# Design review: a minibinder against a nuclear transport factor 2 family protein

The binder covered a mixed surface on its target, a nuclear transport factor 2 family protein from Actinomycetes. The site comprised an arginine-rich loop bearing a methionine, a helix face lined with small residues, a largely nonpolar loop, and strands presenting aromatic rings and an aspartate.

Target sequence: MRSEHESLVRNLLDAIARDVPAEEVAAYWHPEAEQIEYPSVMRPRGHTRGLAEMLDGYQAGSGLLRQQRYDVRNVVDDGAQVAVQLTWTATTALDAGPLPAGSELVAHVAIFYEFRDGRILRQSSYDCYEPVPALA

Starting binder, 69 residues: MGKKEKKLIKKMIKYLEKNGGEDEKESLKELVKTKKDGTKVLKTDDEDLTPEQKKKADLLFLRFLVKSR

Predicted starting complex, target first:
């Protein structure tokens, strides 16, 4: 049985995977939203973004990946937060730094979502990337 | 370098100058040069980059690739 909050999260992930326009992504988020990325091999100090920067990053990254997919493995919903365990995969669409076009990226991710007024107020992610040769 | 890859580099530099963290902005100062016409480009491996600088450039690209997540 899915809550309204779980459905919102799943729909957001599907929208991102389909590379929809930034305006459509923006509709999922509260104007005061924060996206928190904890340290990982991709971003050793982590990063926190507000909505404007999040949308700038989303738009700037459009078209760089194809076959982007969020395989949701588990969801926990305690009424206040939704937590998701998923595997993210994607394929590079262009030659990009050390990676030729067609390279696969894989991350195993835990994400916590908080909500206000039916929209996402906070996303906190812990990203466990599978090895990328250029980072070894 | 192809036309799409050059466009990607310009987008990345512009994005990071506006939105980059302290580490990313410091890396840009180290890895970017300004041509005579004012255009900013990444230094090439053959010109100016140490192996350590090349790893930093690769990391910037990899981070940028995943921005749409």

The binder's first helix lay along target Asp56 to Leu64 and reached the nonpolar loop at Leu94 to Leu99. Its second helix faced target Arg43 and Arg45, while its third helix and tail ran past target Met42 toward Trp88. All structures and binding effects described here were computed, not measured. Every swap refers to the binder, and each mutant was compared with the working design, the best one up to that point.

## 1. Arg69Asp

For binding to the target, Arg69Asp was predicted to be detrimental. The binder's terminal arginine had rested on target Trp88, formed a salt bridge with Asp127 and hydrogen-bonded to Tyr129. The mutant could not be placed reliably, but a short, acidic side chain would probably forfeit those interactions and be repelled by target Asp127.

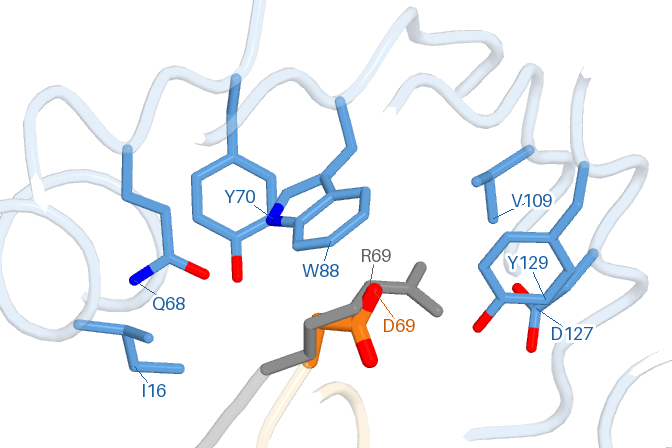
Arg69Asp near target Trp88, Asp127 and Tyr129, with the old side chain gray, the new one orange and target residues blue. Dashes in these pictures mark polar contacts in a single prediction; the text follows the consensus of the predictions, so the two can differ.

## 2. Lys18Glu+Glu24Lys+Ser68Glu

With Lys18Glu+Glu24Lys+Ser68Glu applied, predicted binding was greatly reduced, and no dependable structure emerged. Binder Lys18 had paired with target Asp56, and binder Glu24 with target Arg43, so reversing both charges plausibly turned attraction into repulsion. The third swap put an acid where serine had fitted against target Tyr58 and Gly61.

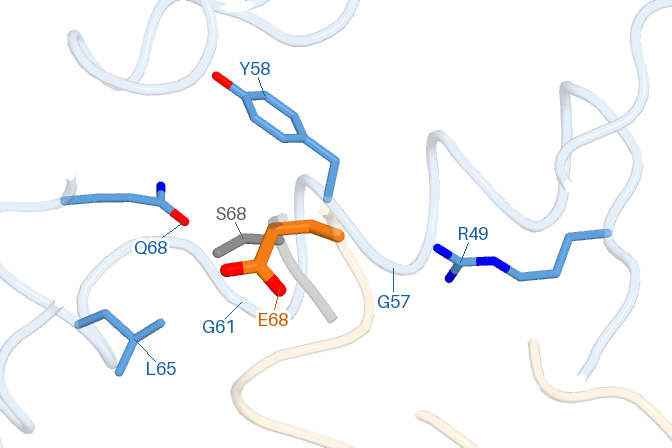
Ser68Glu with target Gly57, Tyr58, Gly61 and Gln68.

## 3. Glu24Tyr+Leu62Met+Lys67His

Our calculations indicated that Glu24Tyr+Leu62Met+Lys67His disfavored complex formation. Binder His67 replaced a lysine lying close to the like charges of target Arg43 and Arg49, and hydrogen-bonded to both. Binder Met62 stayed against target Met42 and Leu135. Binder Tyr24, however, traded the salt bridge to target Arg43 for a hydrogen bond and packing, one possible source of the loss.

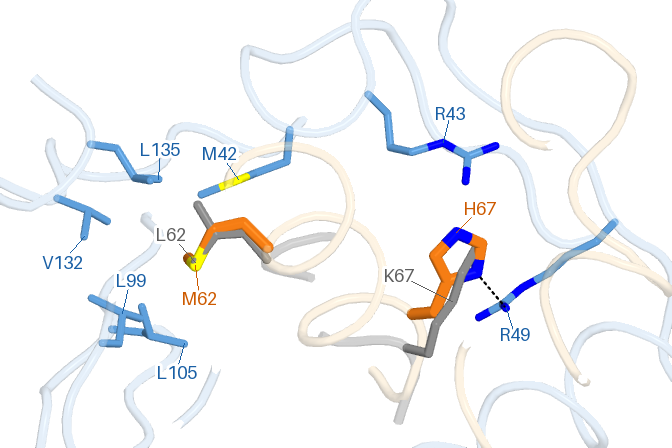
Leu62Met and Lys67His with target Met42, Arg43, Arg49 and Leu135.

## 4. Phe61Leu

Phe61Leu was predicted to be strongly beneficial for binding. The phenylalanine, on the third helix, had pressed against target Ala96 and Gly97, which leucine only grazed. Binder Glu5 now reached target Ala96 and hydrogen-bonded to the Gly97 backbone. Binder Asp58 also gained contact with target Leu135, although binder Leu62 lost target Leu99. The smaller side chain may have let the target's nonpolar loop settle against the first helix. This mutant became the working design.

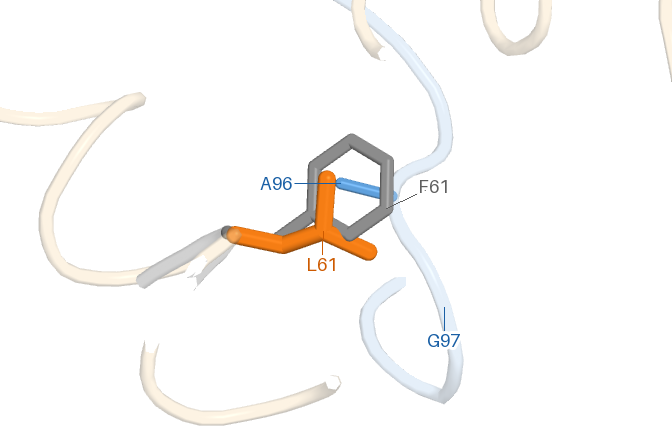
Phe61Leu beside target Ala96 and Gly97.

## 5. Gly21Phe+Val41Leu+Leu62Ile

With Gly21Phe+Val41Leu+Leu62Ile applied, binding was expected to weaken. Binder Phe21 met target Arg45 and His47, while binder Asp23 lost its packing against that arginine. Binder Ile62 shifted its contacts from target Met42 and Leu105 toward Ala96, Pro98 and Leu99. Binder position 41 made no lasting target contact as either valine or leucine.

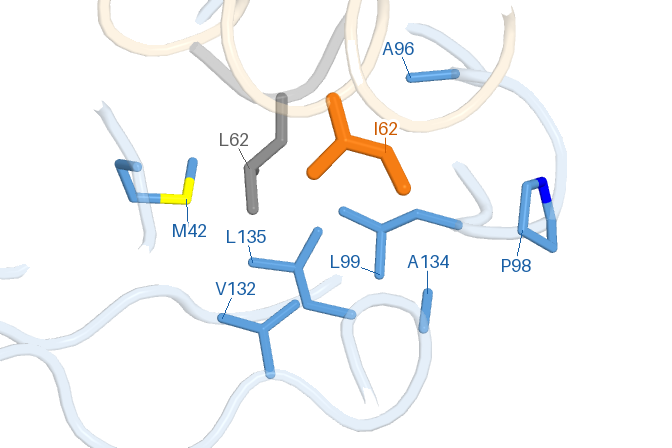
Leu62Ile among target Met42, Ala96, Pro98, Leu99 and Leu135.

## 6. Gly21Phe

Our calculations indicated that Gly21Phe alone also disfavored complex formation. The glycine, in the loop after the first helix, had made no persistent contact, whereas the ring lay against target Arg43, Gly46 and His47. Meanwhile, binder Asp23 parted from target Arg45, and binder Leu59 from target Met42. Added bulk, or the loss of glycine's backbone freedom, probably disturbed the neighboring fit, and may have hurt the previous mutant too.

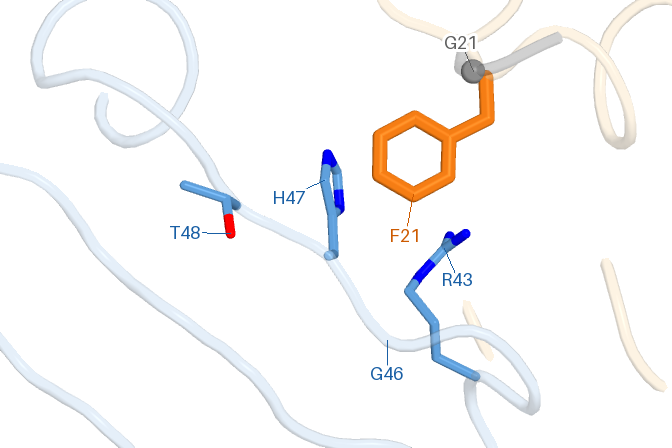
Gly21Phe with target Arg43, Gly46 and His47.

## 7. Tyr15Phe+Asp23Pro+Ser68Phe

For modelled binding, Tyr15Phe+Asp23Pro+Ser68Phe was severely detrimental. Binder Phe68 spread across the target helix from Gly57 to Leu64, but binder Phe15 lost target Ala60, and binder Pro23 scarcely reached target Arg45. Removing an acid beside that arginine and forcing a ring into the serine's place were both plausible costs, though neither was isolated.

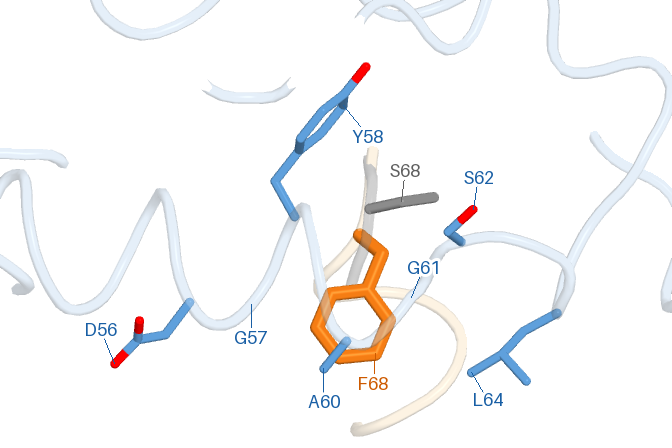
Ser68Phe with target Gly57, Tyr58, Ala60, Gly61 and Leu64.

## 8. Lys54Arg

With Lys54Arg applied, predicted binding was maintained. Neither side chain at this third-helix position engaged the target consistently, and the positive charge was conserved, which fitted the lack of effect. The working design kept its lysine.

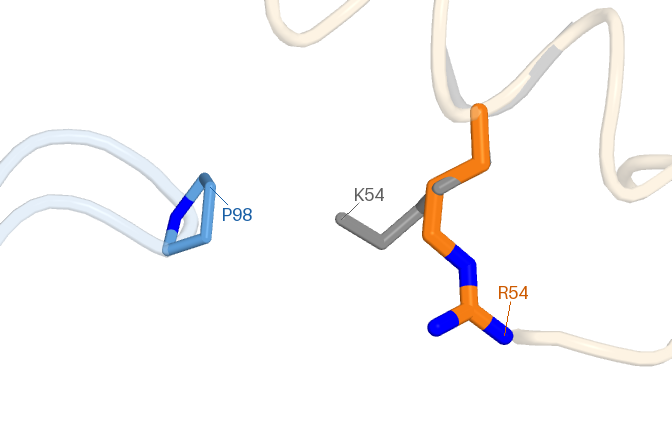
Lys54Arg with target Pro98.

## 9. Glu5Phe

The calculations indicated that Glu5Phe disfavored the complex. On the first helix, the glutamate had touched target Asp95 and Ala96 and hydrogen-bonded to the Gly97 backbone. Phenylalanine retained only the Ala96 contact. This suggested that even a largely nonpolar loop benefited from a polar partner for its backbone.

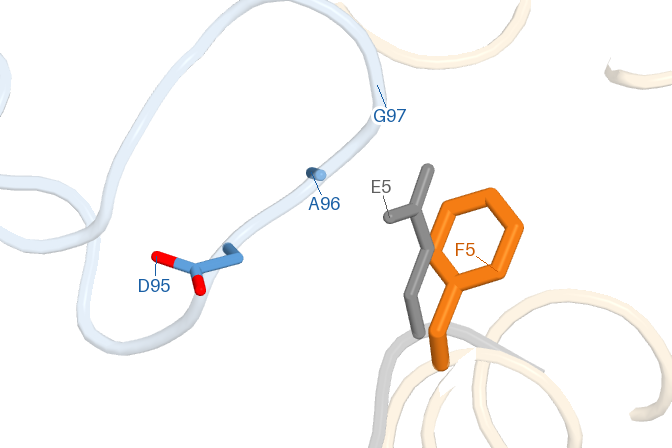
Glu5Phe beside target Asp95, Ala96 and Gly97.

## 10. Lys11Arg+Leu62Phe+Arg63Val

For binding to the target, Lys11Arg+Leu62Phe+Arg63Val was computed to be detrimental. Binder Arg11 added a hydrogen bond to the backbone of target Ser62, and binder Phe62 extended to target Tyr129. Binder Val63, however, gave up both the packing and the backbone hydrogen bond that arginine had made with target Met42. That loss, or valine's poor fit in helices, may have outweighed the additions.

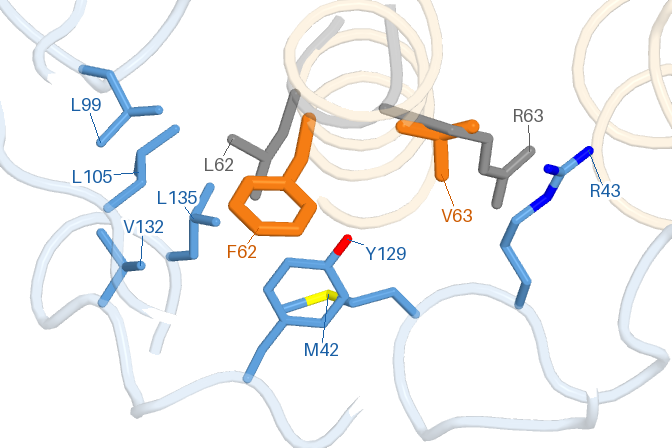
Leu62Phe and Arg63Val with target Met42, Arg43, Tyr129 and Leu135.

## 11. Leu8Gln+Phe64Leu+Ser68Glu

With Leu8Gln+Phe64Leu+Ser68Glu applied, predicted binding fell sharply, and the binder's placement was uncertain. Binder Leu8 had covered target Leu64, Leu94 and Ala96, while binder Phe64 had covered target Ala60 and Leu64. Making one polar and the other smaller probably eroded this shared hydrophobic patch, and the acid in the tail may have added to the cost.

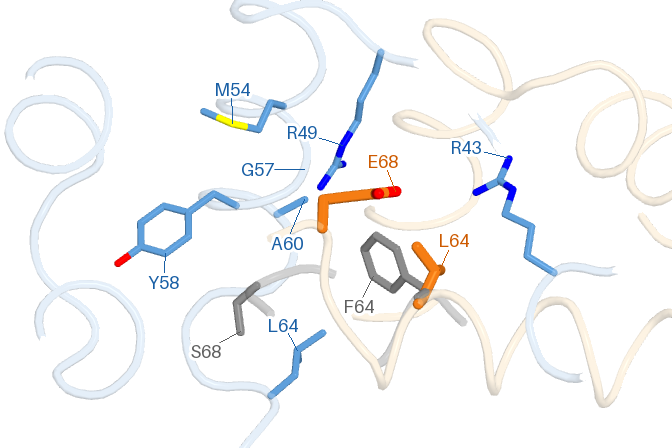
Ser68Glu and Phe64Leu laid onto the earlier design's pose, with target Tyr58, Ala60 and Leu64.

## 12. Glu5Gln+Asn19Met+Phe64Leu

Our calculations indicated that Glu5Gln+Asn19Met+Phe64Leu strongly disfavored complex formation, again without a trustworthy structure. Binder Glu5 had bonded to the backbone of target Gly97, and binder Asn19 had rested on target Glu53. Phe64Leu was shared with the previous mutant, which cast suspicion on removing the ring from target Ala60 and Leu64 without establishing it as the cause.

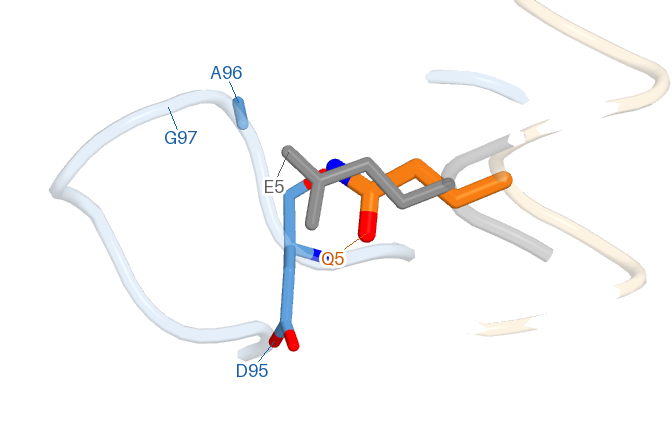
Glu5Gln with target Asp95, Ala96 and Gly97.

## 13. Asp58Leu+Leu59Tyr+Leu65Phe

Asp58Leu+Leu59Tyr+Leu65Phe was predicted to be highly detrimental to binding. Along the third helix, binder Leu58 kept the aspartate's partners, binder Tyr59 added target Leu135, and binder Phe65 added target Leu65, Thr92 and Leu94. Binder Leu8 lost its own contact with target Leu94. The extra bulk may have crowded the nonpolar loop, so that broader contact meant a poorer fit.

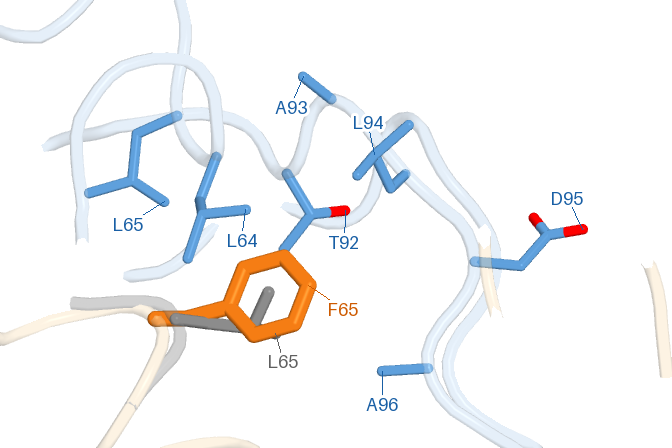
Leu65Phe among target Leu64, Leu65, Thr92, Leu94 and Ala96.

## 14. Ser68Glu

With Ser68Glu applied alone, computed binding was reduced. Glutamate kept the serine's contacts with target Tyr58 and Gly61 but brought its charge close to target Asp19, making repulsion a likely cause. Binder Tyr15 also lost target Ala60. The drop was smaller than in mutants 2 and 11, suggesting that their other swaps had carried costs too.

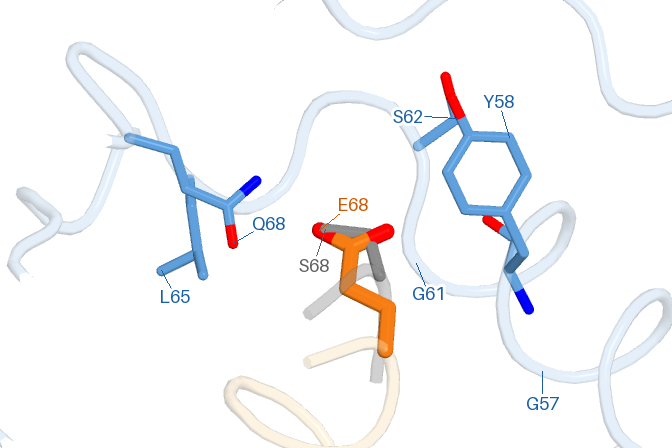
Ser68Glu beside target Tyr58, Gly61, Ser62 and Gln68.

## 15. Arg63Gln

Our calculations indicated that Arg63Gln was neutral toward complex formation. Glutamine preserved the packing against target Met42 and the hydrogen bond to its backbone. It shed both the contact with target Arg43 and the nearness of like charges there, changes that may have offset each other. The swap was not adopted at this step.

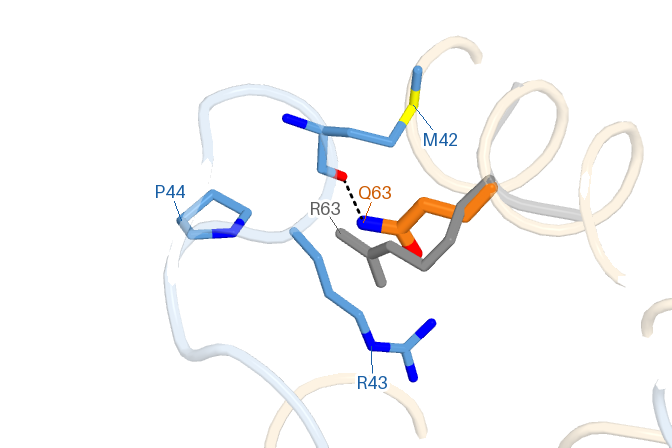
Arg63Gln with target Met42, Arg43 and Pro44.

## 16. Lys18Asn+Leu62Val+Phe64Ile

For predicted binding, Lys18Asn+Leu62Val+Phe64Ile was very detrimental. Each side chain became smaller: binder Asn18 lost the salt bridge to target Asp56, binder Val62 lost target Leu105, and binder Ile64 left target Ala60 and only brushed Leu64. Binder Glu5 also lost its hydrogen bond to target Gly97. With so many losses together, no single swap could be blamed.

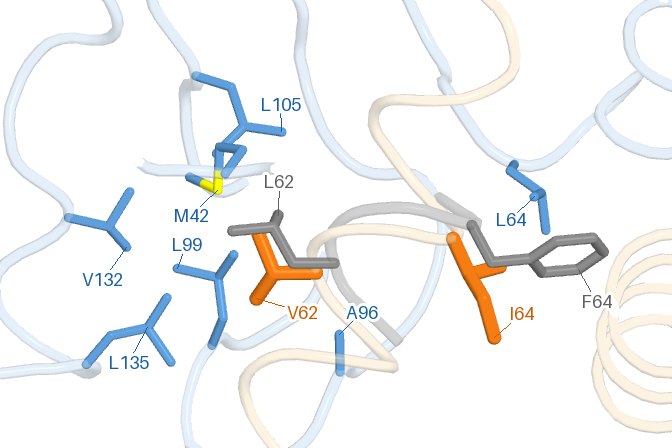
Leu62Val and Phe64Ile with target Met42, Leu64, Leu105 and Leu135.

## 17. Lys55Ala

With Lys55Ala applied, binding was expected to stay about the same. This third-helix lysine had only skimmed target Ala136, so trimming it apparently cost little, even though binder Asp23 also lost its packing against target Arg45. The working design still carried Phe61Leu alone.

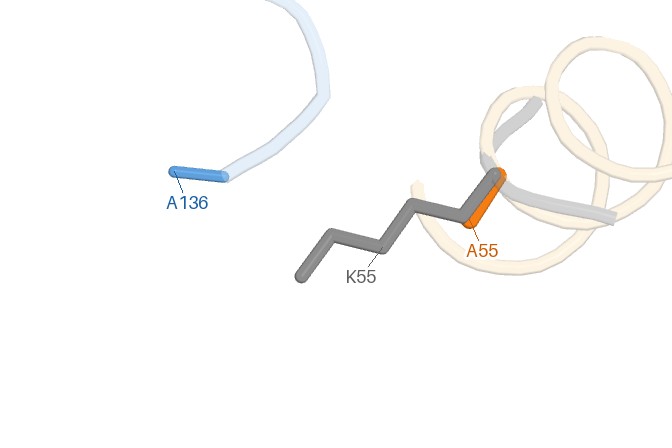
Lys55Ala near target Ala136.

## 18. Leu28Lys+Leu62Ile+Arg63Gln

Our calculations indicated that Leu28Lys+Leu62Ile+Arg63Gln favored complex formation. Binder Ile62 retained target Met42 and Leu135 and exchanged Leu105 for Leu99. Binder Gln63 stayed against target Met42, without the backbone hydrogen bond but also without a positive charge beside Arg43. Binder position 28, on the second helix, had no regular target partner before or after. Elsewhere, binder Lys4 met target Leu94, binder Asn19 hydrogen-bonded to target Asp56, and the backbone of binder Gly20 bonded to target His47.

Arg63Gln had been neutral alone and the other swaps were never isolated, so the gain could be assigned only to the combination. All three were carried forward.

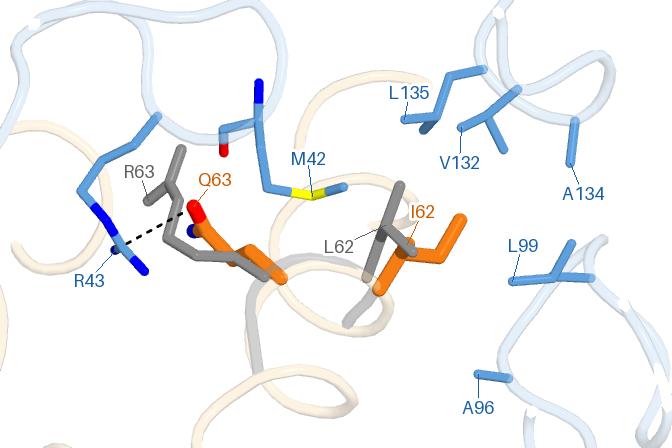
Leu62Ile and Arg63Gln with target Met42, Arg43, Leu99 and Leu135.

## The final design

The best design overall was Leu28Lys+Phe61Leu+Leu62Ile+Arg63Gln. It was predicted to bind far better than the start, with a confidently modelled interface.

Final sequence: MGKKEKKLIKKMIKYLEKNGGEDEKESKKELVKTKKDGTKVLKTDDEDLTPEQKKKADLLLIQFLVKSR

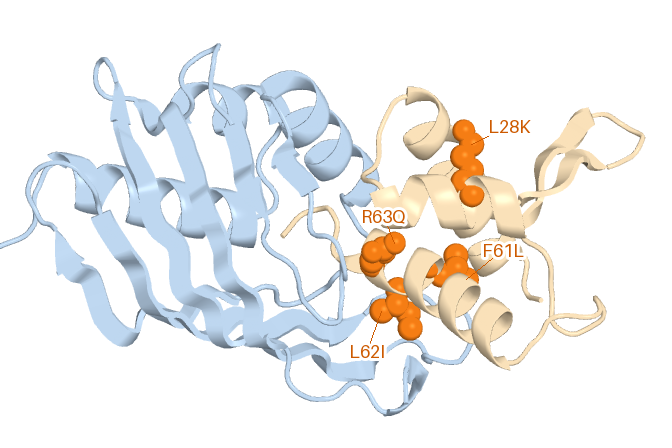
The final complex, with the target pale blue, the binder pale orange and side chains that differ from the start as orange spheres.

## What the predictions favored

The predictions favored a closely fitted hydrophobic center. On the binder, this meant leucine instead of phenylalanine at 61 beside target Ala96, leucines at 8 and 65 with an aromatic ring at 64 around target Leu64, and medium aliphatic side chains at 59 and 62 against target Met42 and Leu135. Of these positions, only 61 was tested alone.

Around that center, they favored matched polar partners: binder Arg69 for target Asp127 and Tyr129, binder Glu5 for the target Gly97 backbone, binder Lys18 for target Asp56, and second-helix acids for target Arg43 and Arg45. Binder position 63 accepted arginine or glutamine, while 54 and 55 tolerated the swaps tried.

The clearest things to avoid on the binder were acids at 68 and 69 and phenylalanine at 5, 21 or 61. Combined swaps also warned against reversing salt bridges, shrinking position 64 and adding bulk along the third helix. Larger side chains often touched more of this target while predicted binding fell.